# Designing a minibinder against an Emticicia LytTR-type protein

Our target is an HTH LytTR-type domain-containing protein from Emticicia.

Target sequence: MQLKNTQQICHLEGSINYTIVHFNTGRKEVLAYTLKKCEALLDESDSGHFIRIHKSFLVNKSSIKEIKPRPLNKVVLYSGIELPLARRRNKFNLEDPNNLLHTEK

Starting binder: GPEDDVSFPVYGEDEDNPVVMYLYESDDTVKLVVKKGDKTKTVRLPRKYKHKAIRLAHRKARKLAAQ

Structure prediction before any mutation:
């Protein structure tokens, strides 16, 4: 199975048994996949464009307006949505959203 | 077309006739719309039951995928 039109995806929101795909248009679709599964599929089909910022959120780098560092730990999207940034994952280069560092060990 | 541009298959992985599930939320309610071709199933519940609504919609999606 292959995910398509991934450039139109703003972010994905995971739950135990499903994932909500949030599109740039505001449309929402629901998949019967975990966020981990969706992340793996996107890494295969659209490598480097999505970043896991939280156990529950996978974000298209193109949708990121700003990253608020400690103590706020938020990712701000161009839509105005603010998502939590997990402290374990707060190793990004926060000065340039287009040049985000990959998560290490 | 729309099925080419924006849809993820939910079940069955039938690329020619996928099952797609849309989520619509308001302050008071959630609505799940499940489509396969011309067939449509809808679940609407109060917002506090969002998870239940999604579970019910997945059951409907599985039924549609099996047809």

Every structure here is computed, and every gain or loss in binding is an estimate rather than a measurement.

## The binder's N-terminal loop

Were the binder to take on S7R and L32F, the predicted result would be a large loss of binding. Its loop residue S7 only grazes the target's E29, and L32, in its second strand, only grazes the target's V30. Both replacements are bulkier and may fit poorly, but with no reliable pose we cannot blame either. The starting design remains our template, the best so far.

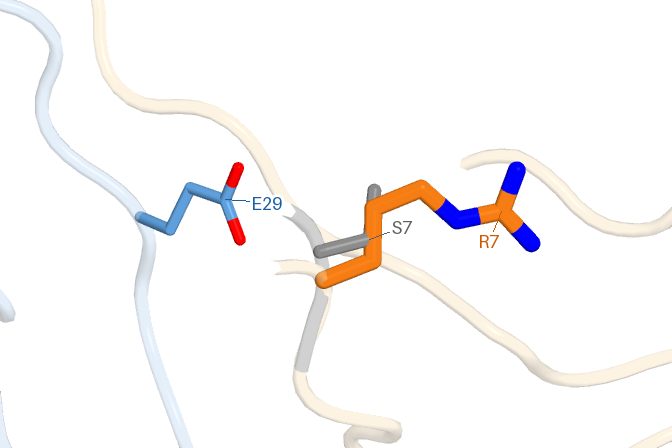
S7R beside the target's E29, with the old side chain gray, the new one orange and target residues blue. Throughout, dashed lines are the polar contacts of just the one model drawn; only those that persist from model to model count as bonds in the text.

In the next step, the model suggests that V6N with E13L leaves affinity lower than before. Binder V6 makes a backbone hydrogen bond to the target's R27, while N6 merely brushes the target's N5. L13 rests on the target's M1, as the glutamate did. The lost bond may matter, though the two changes cannot be separated.

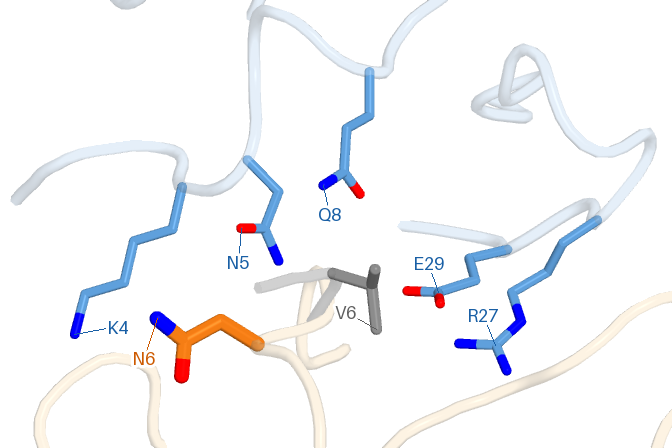
V6N with the target's N5, Q8, R27 and E29.

For P9T, the computed verdict is strongly destabilizing for binding. Binder P9 has only glancing contact with the target's M1 and L31, yet threonine leaves no trustworthy pose. Proline restricts the backbone, so its job may be to shape the loop.

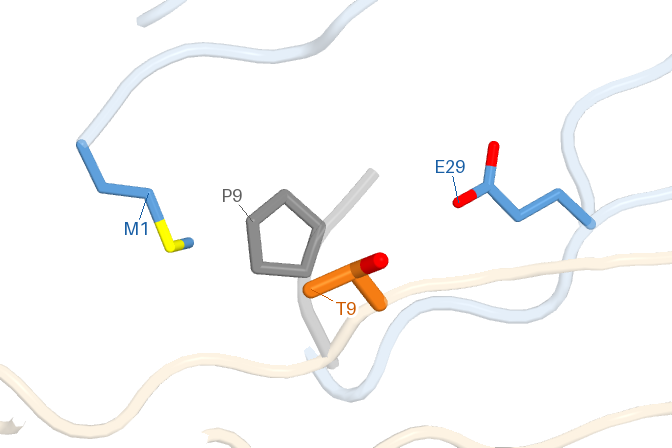
P9T with the target's M1 and E29.

Set against the template, V6Y with G12P is predicted to outperform it. Binder Y6 packs against the target's N5, Q8 and F23, where valine offered a backbone bond. P12 settles on the target's M1 and Y33, where glycine had no lasting contact. Hydrogen bonds also appear from binder S7, V10 and H51 to target E29, A32 and Y18, respectively. A broad aromatic ring and a stiffer loop could both help. We carry the pair forward as the new template.

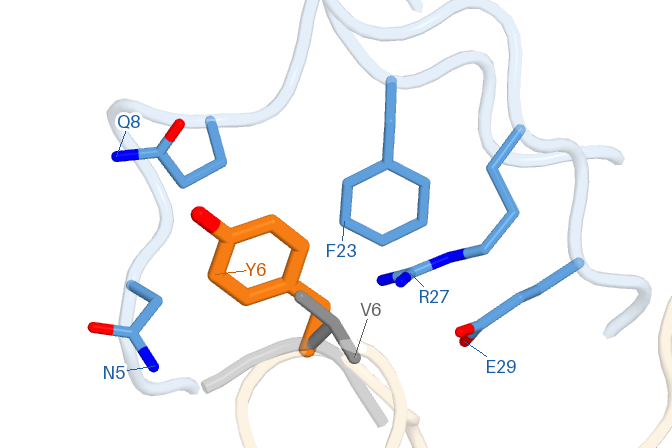
V6Y with the target's N5, Q8, F23 and R27.

Under Y6E and P12V, the modelled interface becomes much weaker. Neither new residue keeps a steady hold on the target, so the packing of both rings is gone. The binder shifts, and its F8 leaves the target's I9 and V21. Those rings may help seat the loop between them.

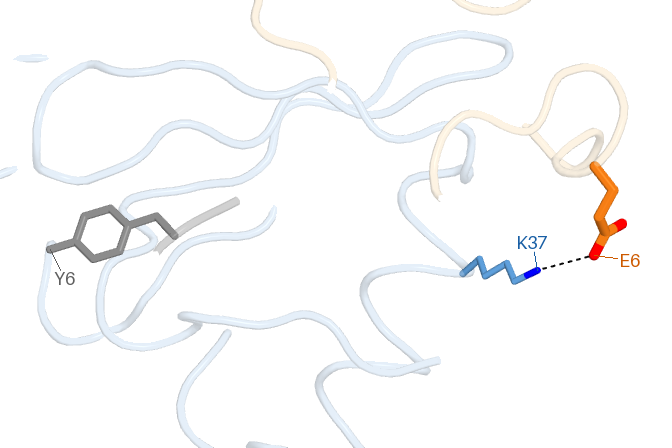
Y6E with the target's K37, the old binder overlaid on the new pose.

## The first strand and the loop before it

Were the binder to adopt E25P, we would expect a large loss of binding. E25, in its first strand, forms a salt bridge with the target's K28, and the variant has no dependable pose. Proline removes the charge and may also distort the strand.

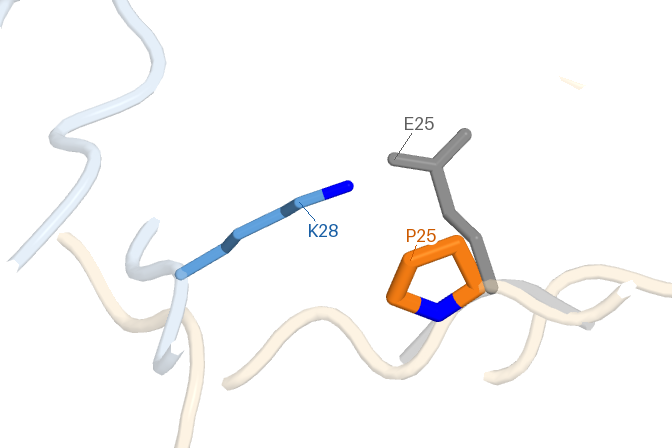
E25P with the target's K28, the variant overlaid on the earlier pose.

The model suggests that Y6D with S7K lowers affinity. Binder D6 loses the tyrosine's packing, and K7 gives up the hydrogen bond to the target's E29, just skimming its N17. In the shifted pose, binder F8 leaves the target's I9, V21 and F23. Lysine might seem a natural partner for E29, but no salt bridge forms.

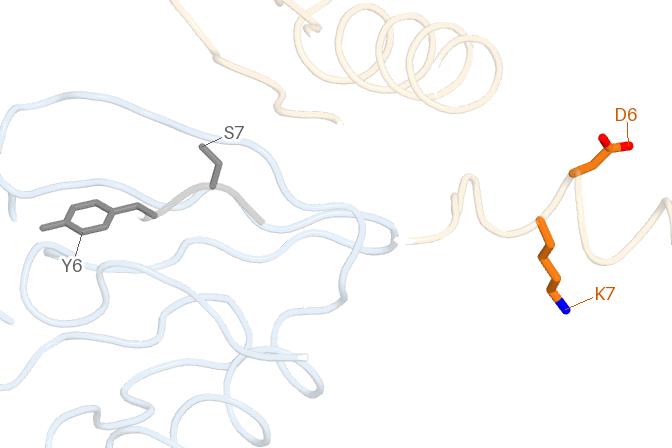
Y6D and S7K, with the old binder overlaid on the new pose.

Taking Y6D alone, the predicted verdict is destabilizing. The aspartate finds a salt bridge with the target's K36, but in a displaced pose where binder S7 loses E29 and F8 loses I9 and V21. This step isolates position 6, and suggests that a new charge pair cannot replace the ring's packing.

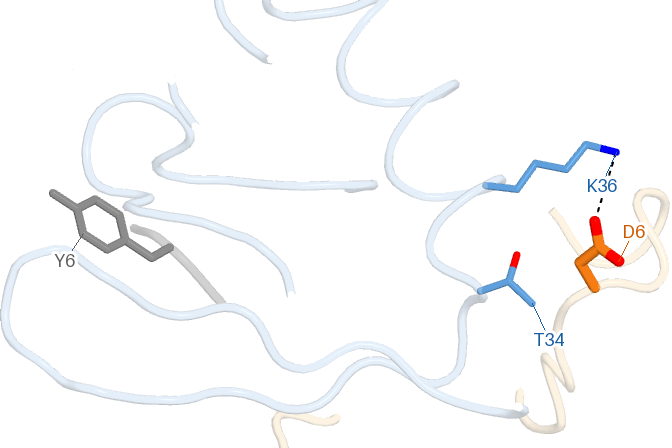
Y6D with the target's T34 and K36, the old binder overlaid on the new pose.

Against the template, D5F is predicted to underperform. Binder D5 hardly reaches the target's N5, whereas phenylalanine packs on its Q8. The contacts do not explain the loss, though this polar spot may be a poor home for a hydrophobic ring.

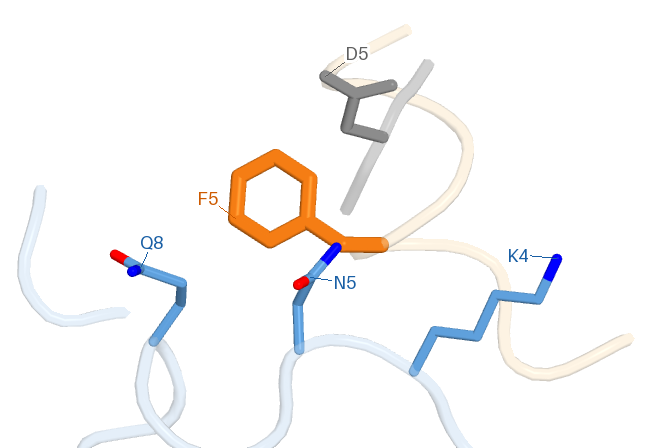
D5F with the target's K4, N5 and Q8.

Under S7G, the computed interface becomes far weaker. The binder's hydrogen bond to target E29 disappears, the pose moves, and neighbouring F8 comes away from the target's I9, V21 and F23. Since the longer arginine and lysine also appear in losing variants, serine's small polar side chain seems well matched here.

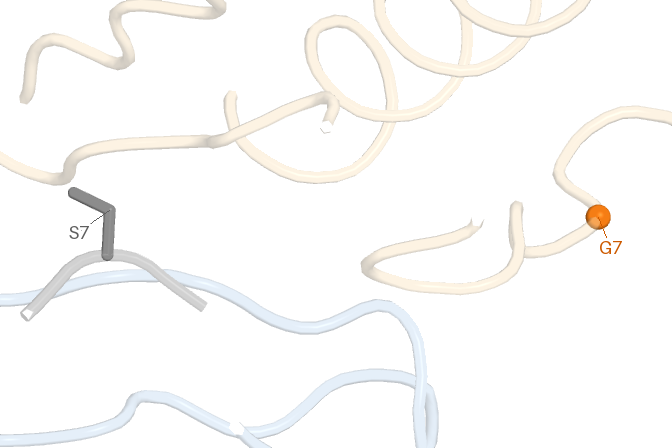
S7G, with the old binder overlaid on the new pose.

## The helix and the loop

Were the binder to take on I54T, the predicted loss of binding would be large. I54, in its helix, packs on the target's Y18, and threonine leaves no credible pose. A smaller, more polar side chain probably covers that ring poorly.

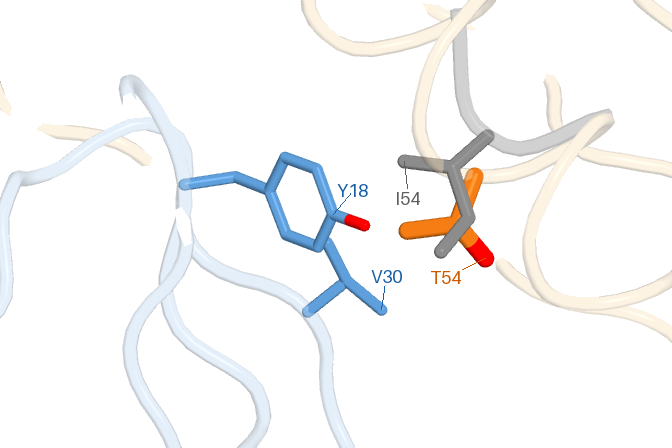
I54T with the target's Y18 and V30.

The model suggests that E3R with P9A leaves affinity far lower. Binder E3 lies against the target's R27, while P9 brushes its L31 and Y33. The variant cannot be placed with confidence. Arginine facing arginine may repel, but losing proline was costly by itself earlier and could be enough.

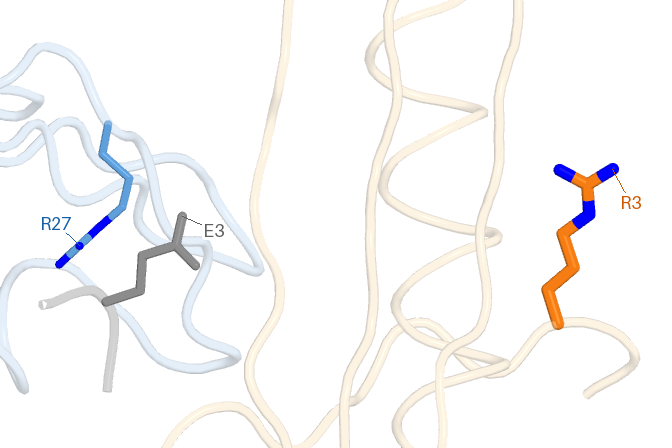
E3R with the target's R27, the variant overlaid on the earlier pose.

For H58D, the computed verdict is stabilizing for binding. The helix's H58 packs on the target's Y18 and A32. Aspartate gives up A32 but keeps the packing on Y18 and adds a hydrogen bond to it, while binder H51 loses its own bond to that tyrosine. A carboxylate is a good acceptor for a tyrosine hydroxyl, which may explain the gain. Farther away, binder D5 forms a salt bridge with target R27, and V10 packs on target L31. This becomes the template.

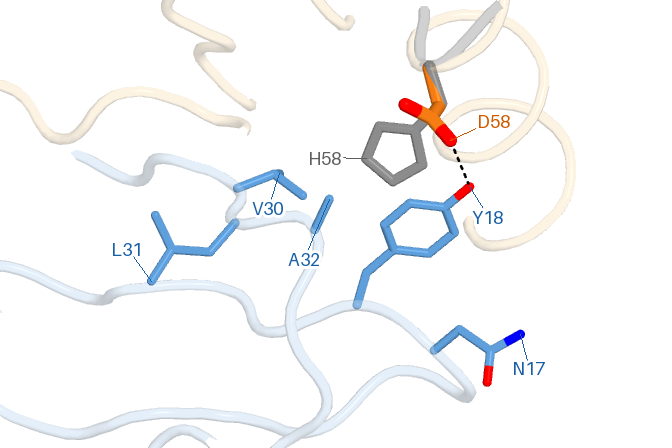
H58D with the target's N17, Y18 and A32.

## The strand pairing and its surroundings

L23K is predicted to fall far short of the template. Binder L23, in the first strand, packs on the target's I20 and K28 and pairs with the K28 backbone. Lysine yields no convincing pose, perhaps because it puts a positive charge against a hydrophobic residue and beside another lysine.

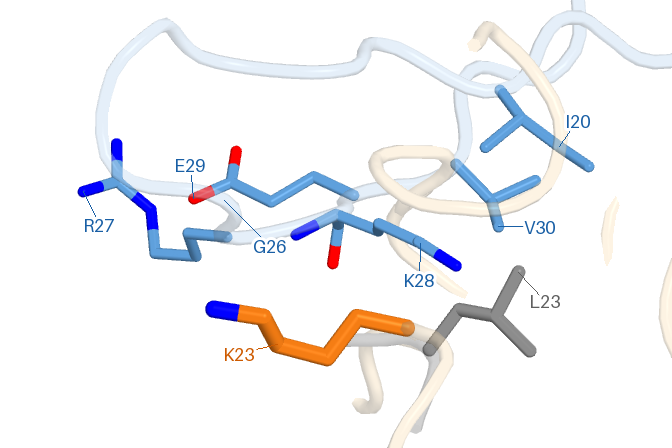
L23K with the target's I20, K28 and V30, the variant overlaid on the earlier pose.

Under M21F, the modelled interface becomes much weaker. Like methionine, the phenylalanine packs on the target's V30 and shares a backbone hydrogen bond with it. The losses lie in the loop, where binder D5 leaves target R27 and Y6 leaves target N5. The local contacts do not explain this, though a rigid ring may fit less easily than a flexible chain.

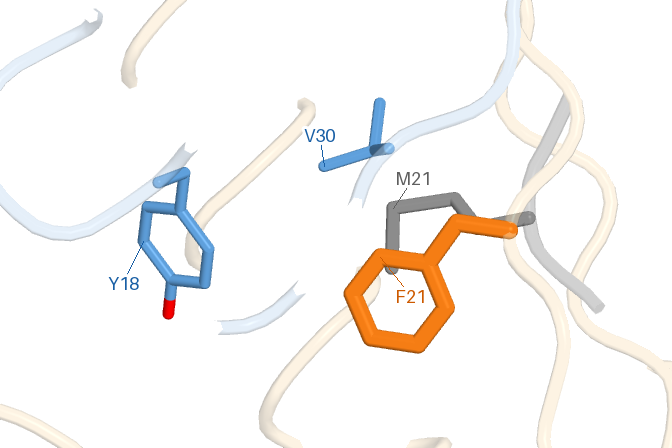
M21F with the target's Y18 and V30.

Were the binder to adopt P9I, we would again expect a large loss of binding. Its P9 just grazes the target's L31, yet isoleucine gives no reliable pose. Threonine, alanine and isoleucine all share this result, which points toward proline's backbone geometry.

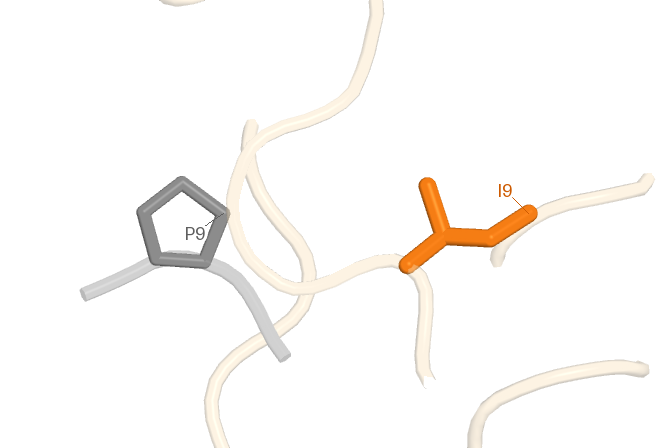
P9I, with the variant overlaid on the earlier pose.

The model suggests that I54M leaves affinity lower than before. Methionine keeps the contact with the target's Y18 and also reaches its I20 and V30, but binder D5 and Y6 lose their bonds to target R27. Taken with the threonine result, this suggests that the site needs isoleucine's shape as well as its hydrophobicity.

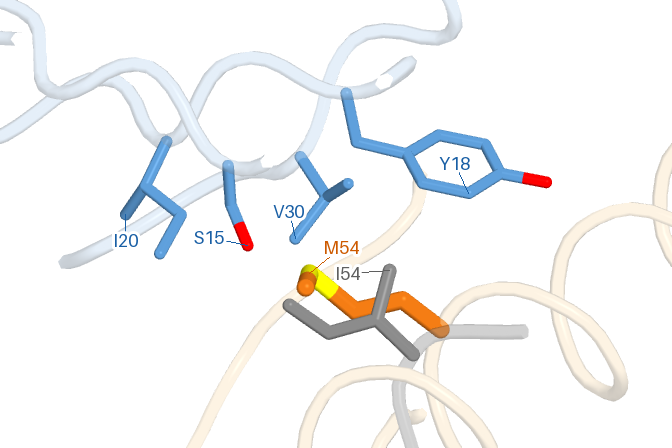
I54M with the target's Y18, I20 and V30.

For P12V with R55G, the predicted verdict is strongly destabilizing. Binder V12 keeps the target's Y33 but loses M1, while position 55 barely meets target Y18 before or after. The pose shifts, and the binder's D5 loses its salt bridge to R27. Valine may loosen the loop and glycine the helix, but we cannot apportion the effect.

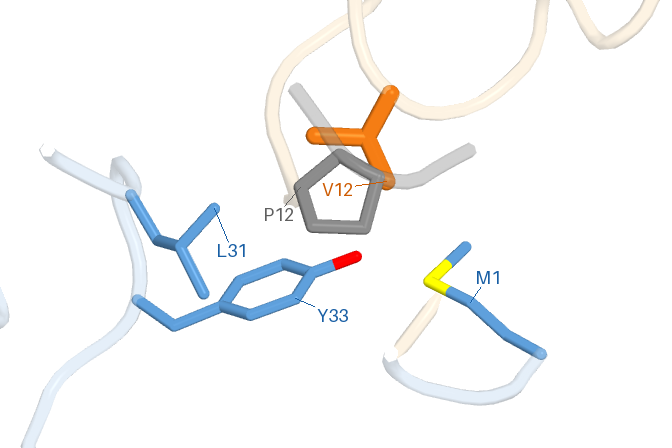
P12V with the target's M1, L31 and Y33.

Set against the template, L23F is predicted to do far worse. The ring keeps leucine's contacts with the target's I20 and K28 and adds V30, yet binder D5 and Y6 let go of target R27 and N5. Lysine also fared badly here, so the site seems to prefer a moderately sized aliphatic residue.

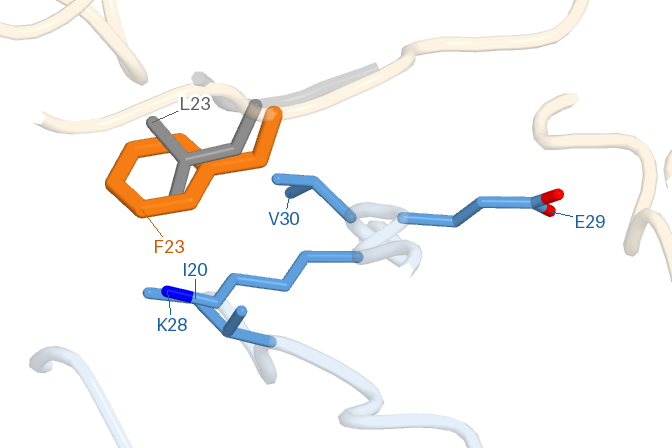
L23F with the target's I20, K28 and V30.

## What the target asks of a binder

Our best design carries V6Y, G12P and H58D. It is predicted to bind far better than the starting design, with a confidently modelled interface.

Final binder: GPEDDYSFPVYPEDEDNPVVMYLYESDDTVKLVVKKGDKTKTVRLPRKYKHKAIRLADRKARKLAAQ

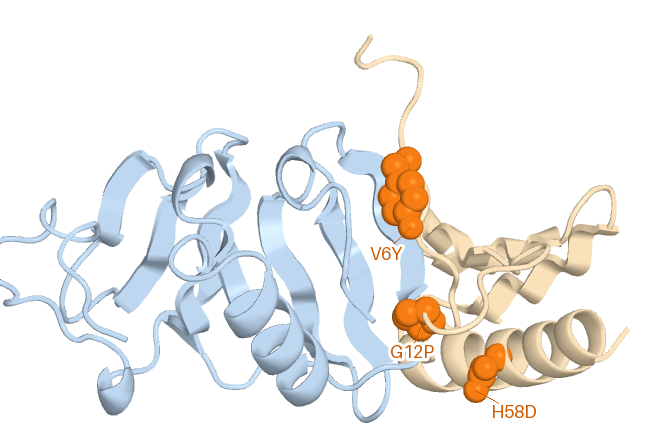
The final complex, with the target pale blue, the binder pale orange and side chains that differ from the start as orange spheres.

In the binder's loop, the predictions favor an aromatic Y6, a small hydrogen-bonding S7, and prolines at 9 and 12, although P12 is never tested alone. These surround F8, itself never varied, which packs on the target's L3, I9, V21, F23 and L31. Acidic D5 pairs with the target's R27.

In the first strand, they favor flexible M21 and aliphatic L23, whose backbones pair with the target's V30 and K28, and acidic E25 opposite K28. In the helix, they favor hydrophobic I54 and the hydrogen-bond acceptor D58, both against the target's Y18.

They weigh against acids at binder position 6, glycine or long basic residues at 7, any loss of P9, phenylalanine at 5, 21 or 23, lysine at 23, proline at 25, and threonine or methionine at 54. Above all, they disfavor an extra local contact that comes at the cost of the loop's hold on the target.